# Tuning a minibinder against a Dyadobacter acyl carrier protein

The surface this binder covers on the acyl carrier protein from Dyadobacter is mostly helical: a strip of exposed hydrophobic side chains with acidic residues along its edges. The binder, a 94-residue miniprotein, lays its first and fourth helices across it. Everything said here about structures and binding comes from computational prediction, not measurement.

Target sequence: MEVESDMKQILISRFQIAKDVITSEAEFKKDLGLDSLDVMELVIELENVFNIHIADEDAASILTFGDAVTCVQAGIRP

Starting binder: MSLRERKRKFPRFRFFKELFRMLLEFEELSGNGGQSDEEAYREFVRLLKEFLESTKDPELAEVLREFIEILETREYSYEEIRREFREIFREYFV

The two are predicted to dock like this:
């Protein structure tokens, strides 16, 4: 199970973001062109795909792709 | 915007996050083809009505009630519903 790779594929396929710009430091809003609704949709999609729950306060704190990967990885670990 | 300013929007965040979760569940049941299954659509509307009963903010409850009324006029596709939800969300998270 490759969390980061799967998450990149979601961004590419669902949000049509170029693979080259998806770096750990890339901000969803400033660098990847997503608005607040897109980020909320992404969070919910990640919960569904990985069968996890991301606490609302953690979801609200996600700024970068790396932040999102960290949240998903933490949610997978019991 | 500071982290504290973001947290002041938190109660409405929970409301819209829950609505999105129900919408994504509807997408899964409808098969992504653009034409929803009648049973999946009825279940989606039923879940929205249950969520309305638990919605305490009167402004948000009115928005949800109107949304449900629209959905009961005909069967809408996932894409149509998602587009309408985006318009409503934009008004509340400006």

In the starting model, the binder's F13, F16, F20, L24 and F89 cover a strip formed by the target's L37, M40 and I44. Binder K17 and R21 reach target E47, binder R14 and K17 reach target D56, and binder R82 and R86 face target D35, D38 and E41. Each variant adds binder mutations to the best design so far and is compared with it.

## 1. R21->T

The R21->T variant's affinity is estimated to be close to that of the starting design. R21, on helix 1, forms a salt bridge with target E47, which a short, neutral threonine cannot replace. The variant's placement on the target is uncertain, though, so the tie is weak evidence that the bridge is dispensable. R21 stays.

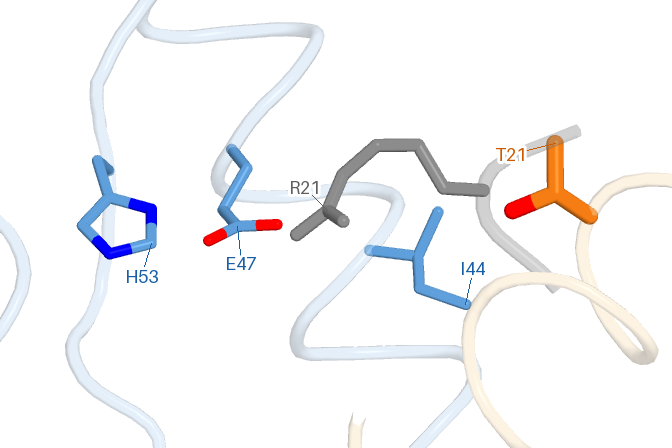
R21->T near target I44, E47 and H53, with the old side chain in gray, the new one in orange and target residues in blue. Each close-up shows one of several predicted models, with close polar atoms joined by dashes; the text follows the consensus of the predictions, so the two can differ.

## 2. R82->H

The R82->H variant is expected to keep the starting affinity. R82, on helix 4, pairs with target E41 but also sits close to the positive target R14. Histidine rests against E41 and hydrogen-bonds to it, while binder F10 picks up target A60. Giving up a salt bridge and relieving a repulsion may roughly cancel. The mutation is not kept.

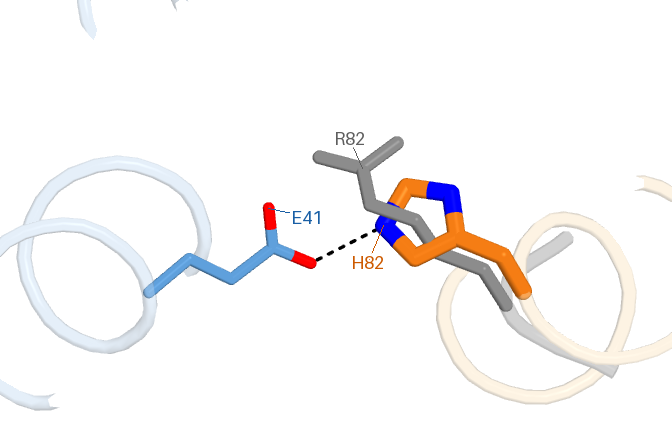
R82->H beside target E41.

## 3. F16->Y

Against the starting design, F16->Y ties on predicted affinity. The helix 1 phenylalanine lies against target M40, and tyrosine keeps the ring while adding a hydroxyl. No reliable binding arrangement emerges, so there is no telling where that hydroxyl goes. F16 remains.

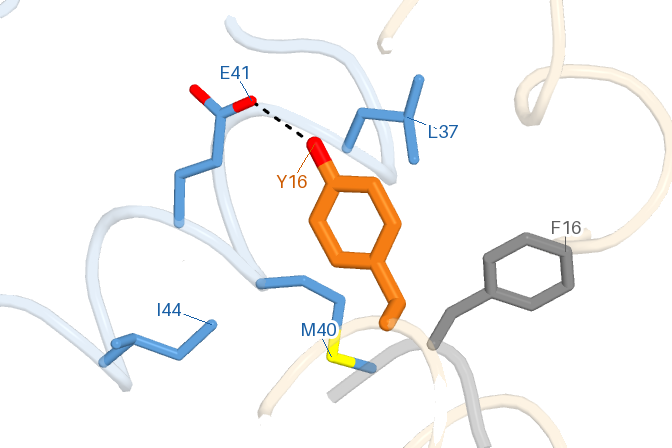
F16->Y with target L37, M40, E41 and I44.

## 4. F13->K + K17->Q

With F13->K + K17->Q, the predicted outcome is a decline in binding. Both positions are on helix 1. F13 covers target M40, D56 and A59, while K17 touches target I44, forms salt bridges with E47 and D56, and hydrogen-bonds to the backbone of I54.

The variant cannot be placed with confidence. Losing either the aromatic cover or the well-positioned charge could be responsible, and the pair is discarded.

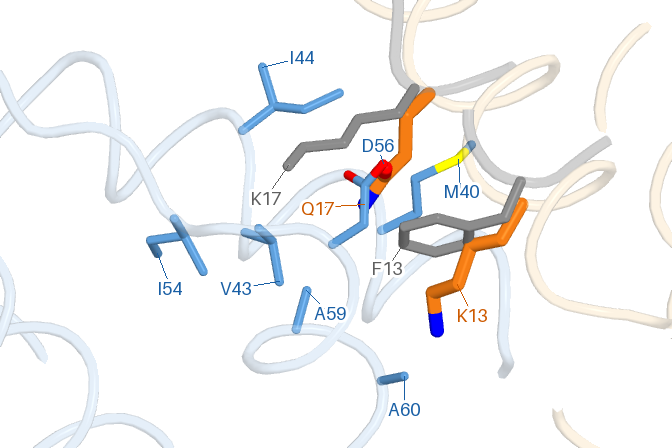
F13->K + K17->Q with target M40, I44, I54, D56 and A59.

## 5. K17->W

The K17->W variant's affinity is estimated to be lower than that of the starting design. Its position on the target is unresolved, but a bulky, neutral ring cannot reproduce lysine's salt bridges to target E47 and D56. The likely lesson is that this spot suits a flexible, positive side chain. K17 stays.

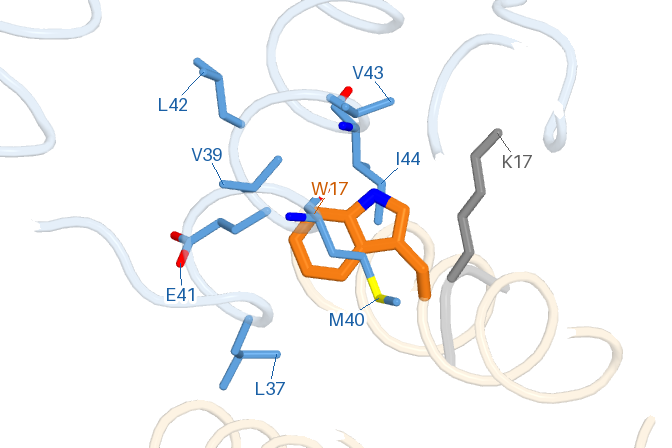
K17->W, laid onto the earlier design's pose, with target M40, V43 and I44.

## 6. V94->P

The V94->P variant is predicted to gain a great deal of affinity. This is the binder's last residue, in the tail after helix 4, and neither valine nor proline touches the target consistently. Elsewhere, binder L24 gains contact with target E41, and binder R82 gains a salt bridge to target D38. Binder F16 largely withdraws from target M40, and binder R86 loses its bridge to target E41.

These exchanges do not explain such a large effect. Proline restricts the backbone and might steady the tail, but that is a guess. V94->P is carried forward in the new best design so far.

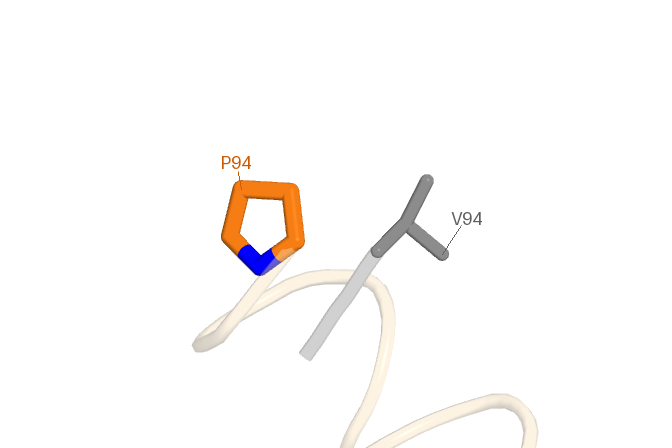
V94->P, with no target residue close enough to be drawn.

## 7. K17->R

Against the best design so far, K17->R ties on predicted affinity. In the current model, lysine lies along target M40 and I44 and pairs with E47. Arginine keeps M40 and E47 and adds a salt bridge to target D56 and a hydrogen bond to the I54 backbone. It gives up I44, however, and binder L24 loses target E41.

Either long, positive side chain appears to serve here, and extra polar contacts bring no net gain. Lysine is retained.

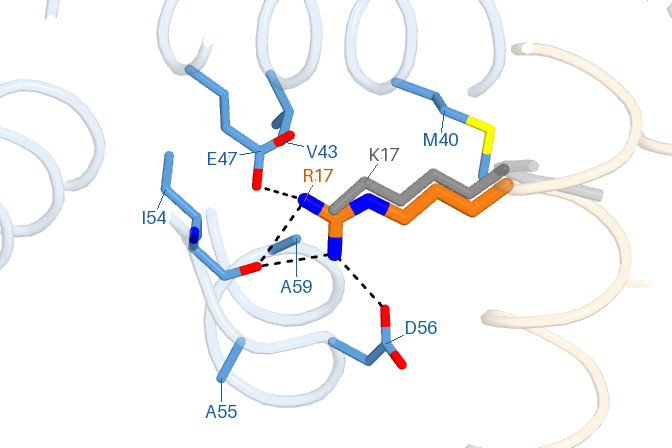
K17->R with target M40, E47, I54 and D56.

## 8. F85->M

Making F85->M leads to a predicted decline in binding. F85, on helix 4, now rests against target L37. Methionine makes no lasting contact with the target, and binder L24 also loses target E41. Although it is hydrophobic, a flexible chain probably fills this space less well than a flat ring. F85 stays.

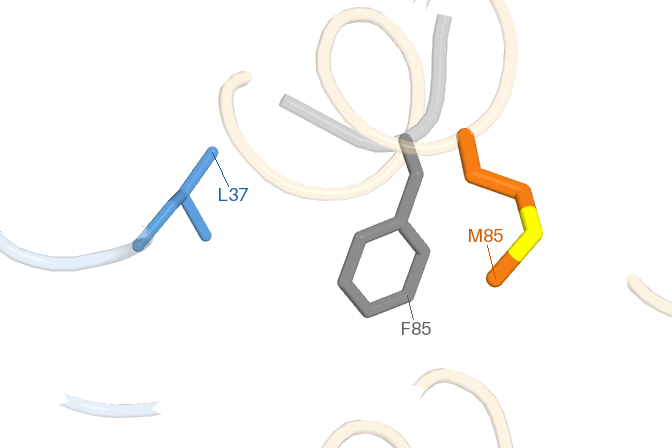
F85->M near target L37.

## 9. F85->W

The F85->W variant's affinity is estimated to be far lower than that of the best design so far. Tryptophan also fails to hold target L37. The binder's L24 loses target E41 and its R82 loses target D38, although its R86 regains a bridge to E41.

The larger ring may disturb how the helices sit. With methionine also unfavorable, the position seems to need phenylalanine's particular shape, so it is left alone.

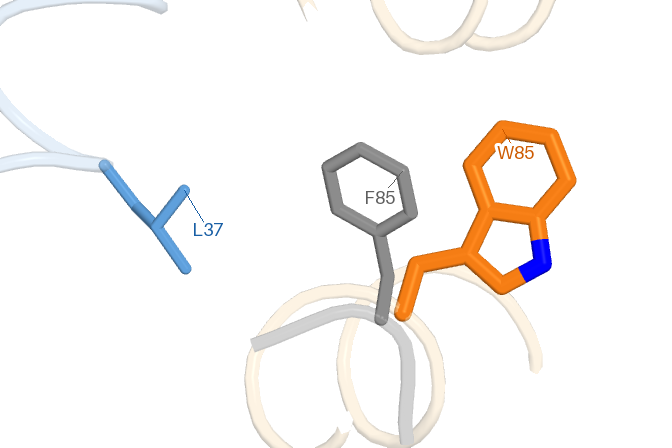
F85->W near target L37.

## 10. F93->L

The F93->L variant is expected to lose a great deal of affinity. F93, in the binder's tail, only grazes target S36, and leucine actually sits more firmly against it. The backbone of binder P94 gains hydrogen bonds to target K29 and S36, and binder F16 returns to target M40.

Meanwhile, binder F89 loses target S36 and L37, and binder K17 loses target M40. The new contacts may come at the expense of more valuable ones over the hydrophobic strip. F93 is retained.

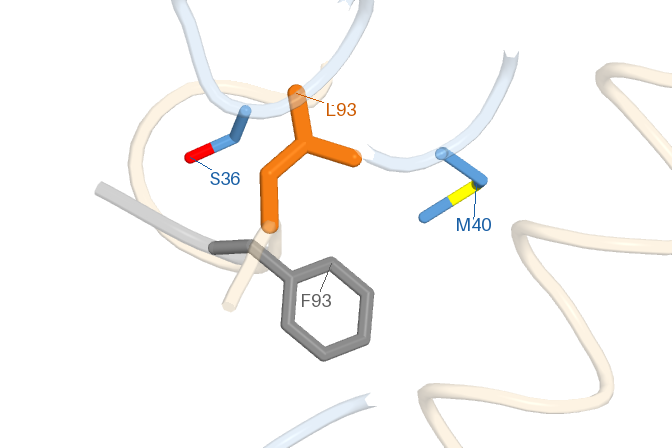
F93->L with target S36 and M40.

## 11. K17->L

Against the best design so far, K17->L loses heavily on predicted affinity. Leucine could in principle stand in for lysine's carbon chain along target M40 and I44, but it offers nothing to E47, and the complex no longer has a dependable arrangement. Since arginine is tolerated while tryptophan and leucine are not, positive charge is probably what counts. K17 stays.

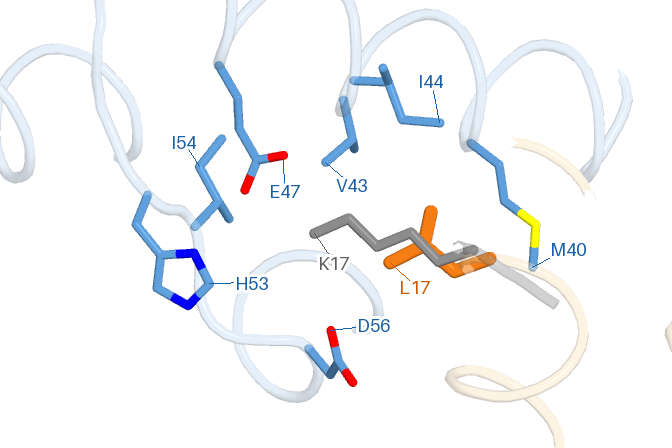
K17->L with target M40, I44, E47 and D56.

## 12. F16->M + F20->Y

For F16->M + F20->Y, the computed outcome is a steep decline in binding. F16 only brushes target M40, whereas F20 sits mid-interface on helix 1, against target L37, M40, E41 and I44.

A hydroxyl could be hard to accommodate in that hydrophobic center. Still, the variant's placement is unreliable and the methionine may contribute too, so neither mutation can be singled out. Both are dropped.

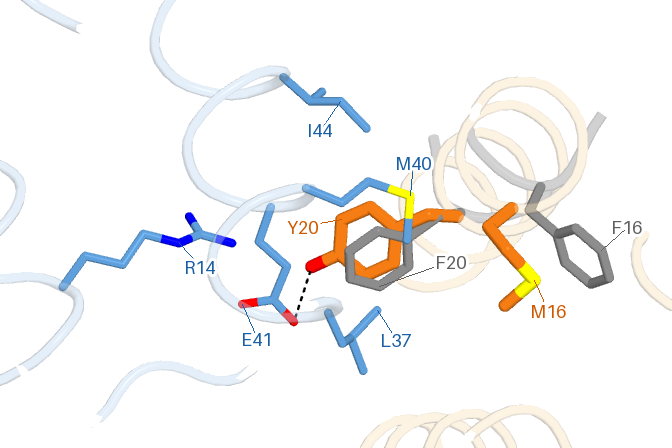
F16->M + F20->Y with target L37, M40, E41 and I44.

## 13. R21->F + F89->Y

The R21->F + F89->Y variant's affinity is estimated to be lower than that of the best design so far. Position 21 trades its salt bridge to target E47 for hydrophobic contact with I44. On helix 4, tyrosine keeps F89's contacts with target S36, L37 and M40, while binder K17 loses target M40.

Blaming the missing bridge is tempting, but R21->T removes it too and ties, albeit with an uncertain structure. The new ring at 21 or the hydroxyl at 89 could also be the cause. Neither is kept.

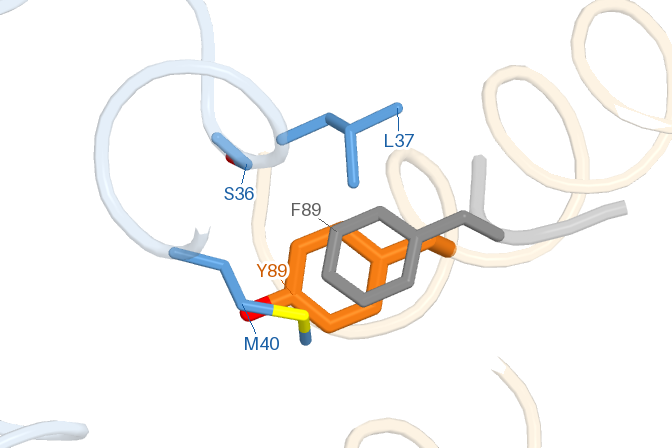
F89->Y with target S36, L37 and M40.

## 14. F16->W

The F16->W variant is predicted to lose affinity. Phenylalanine's light touch on target M40 gives way to no consistent contact at all. Binder F93 gains contacts with target K29, S36 and V39, but binder R86 loses its salt bridge to target D38. The bigger ring may shift neighboring parts of the binder without covering any more of the target itself. F16 remains.

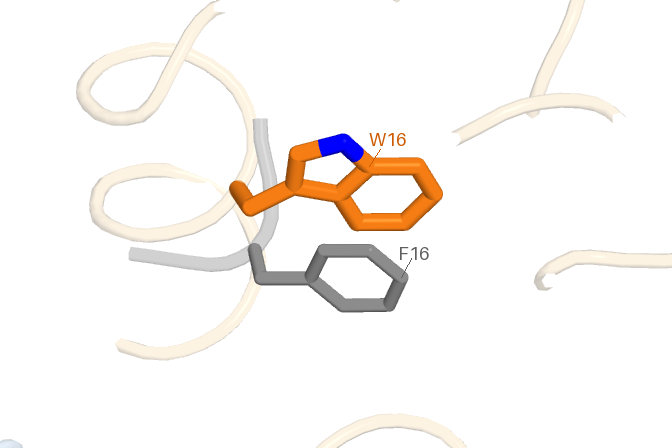
F16->W, with no target residue near enough to be drawn.

## 15. L24->M + R90->Q

Against the best design so far, L24->M + R90->Q ties on predicted affinity. On helix 1, methionine preserves leucine's contacts with target E41 and I44. On helix 4, R90's salt bridge to target D35 becomes a faint contact between glutamine and target D35 and S36. Both changes seem tolerable, although opposing effects could be cancelling. They are not carried forward.

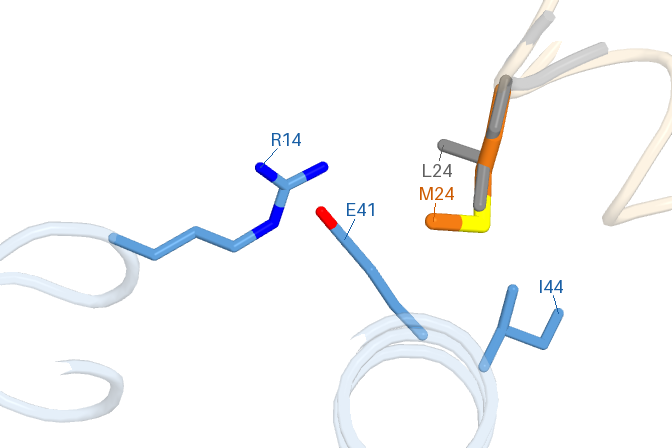
L24->M with target R14, E41 and I44.

## 16. L24->K

With L24->K, the modelled outcome is a decline in binding. Lysine forms a salt bridge with target E41 but gives up leucine's contact with I44, and binder R82 loses its bridge to target D38. Even on this acidic target, an added positive charge apparently does not make up for lost hydrophobic cover. L24 stays.

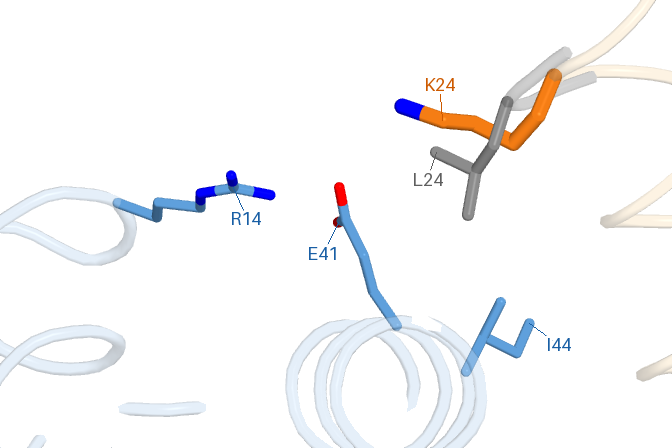
L24->K with target R14, E41 and I44.

## 17. L24->A

The L24->A variant's affinity is estimated to be lower than that of the best design so far. Alanine loses target E41 and only just reaches I44 and N48. Across the interface, binder F85 and F89 come off target L37, and F89 also leaves S36. Binder F93 moves onto both of those target residues, and binder R86 pairs with target E41.

Taken with methionine and lysine, this suggests that position 24 needs a hydrophobic side chain long enough to cover target I44. Leucine is retained.

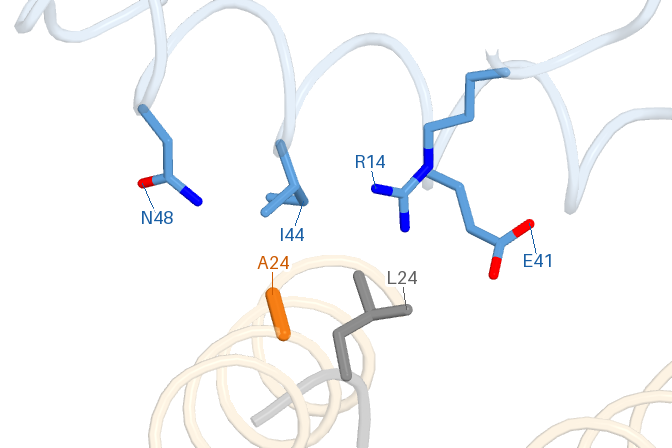
L24->A with target E41, I44 and N48.

## 18. R12->T + F13->Y

The R12->T + F13->Y variant is expected to gain affinity. Position 12, on helix 1, has no regular contact with the target before or after. Tyrosine at 13 keeps phenylalanine's contacts with target M40, D56 and A59, and the backbone of binder P94 gains a hydrogen bond to target S36.

A ring with a polar tip may suit this boundary between hydrophobic and acidic surface. However, the contacts change little, and the credit cannot be divided between the mutations. Both enter the best design so far.

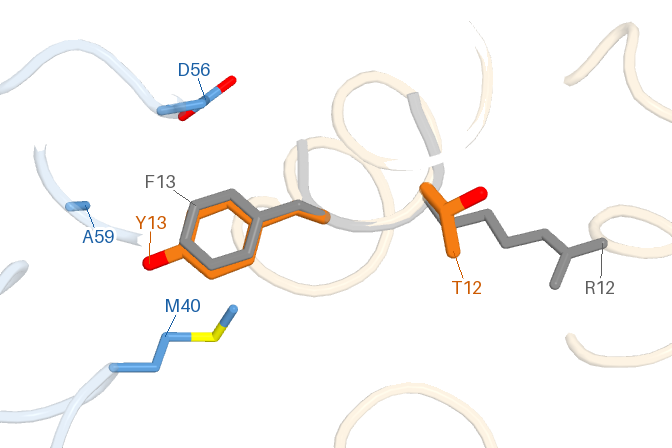
R12->T + F13->Y with target M40, D56 and A59.

## 19. F20->L

Against the best design so far, F20->L wins on predicted affinity. Leucine reaches the same target residues as phenylalanine, namely L37, M40, E41 and I44, and binder F16 settles back against target M40. A smaller hydrophobic side chain may let helix 1 fit the strip more snugly, which would also be consistent with the poor showing of the variant containing F20->Y. The mutation is kept.

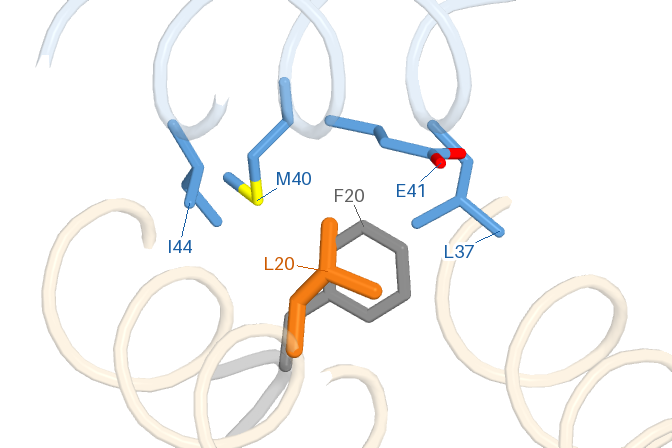
F20->L with target L37, M40, E41 and I44.

## The resulting design

The best design overall carries R12->T + F13->Y + F20->L + V94->P. It is predicted to bind far better than the starting design, and its interface is modelled with confidence.

Final binder: MSLRERKRKFPTYRFFKELLRMLLEFEELSGNGGQSDEEAYREFVRLLKEFLESTKDPELAEVLREFIEILETREYSYEEIRREFREIFREYFP

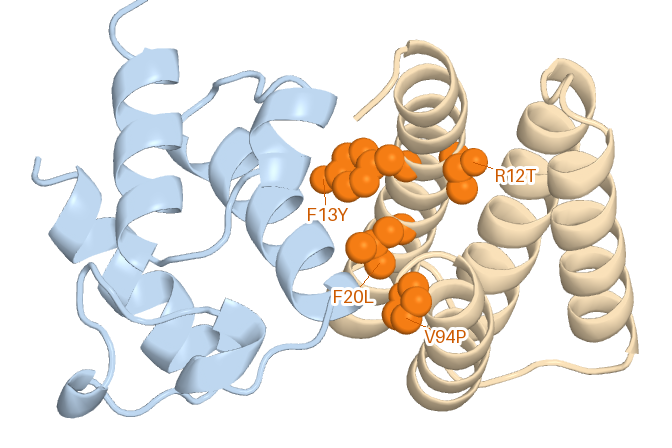
The whole final complex, with the target in pale blue, the binder in pale orange and the side chains that differ from the start as orange spheres.

## What this target wants from a binder

The predictions favor closely fitted hydrophobic cover over target L37, M40 and I44. On the binder, that means leucine at 20, leucine or possibly methionine at 24, and phenylalanine at 16, 85 and 89. An aromatic ring at 13 extends the cover toward target D56 and A59, with tyrosine favored in combination with threonine at 12.

Around that center, they favor positive side chains facing the target's acids. The clearest case is lysine or arginine at binder position 17, next to target E47 and D56. The binder's arginines at 14 and 21 pair with target D56 and E47, and those at 82, 86 and 90 with target D35, D38 and E41, although the ties suggest some latitude at 21, 82 and 90. In the tail, the models prefer F93 followed by P94, even though neither makes much direct contact.

The predictions argue against a neutral residue at binder position 17, tryptophan at 16 or 85, methionine at 85, and a very small or charged residue at 24. They also give little reason to chase new contacts at the edges if these displace the ones over the hydrophobic strip.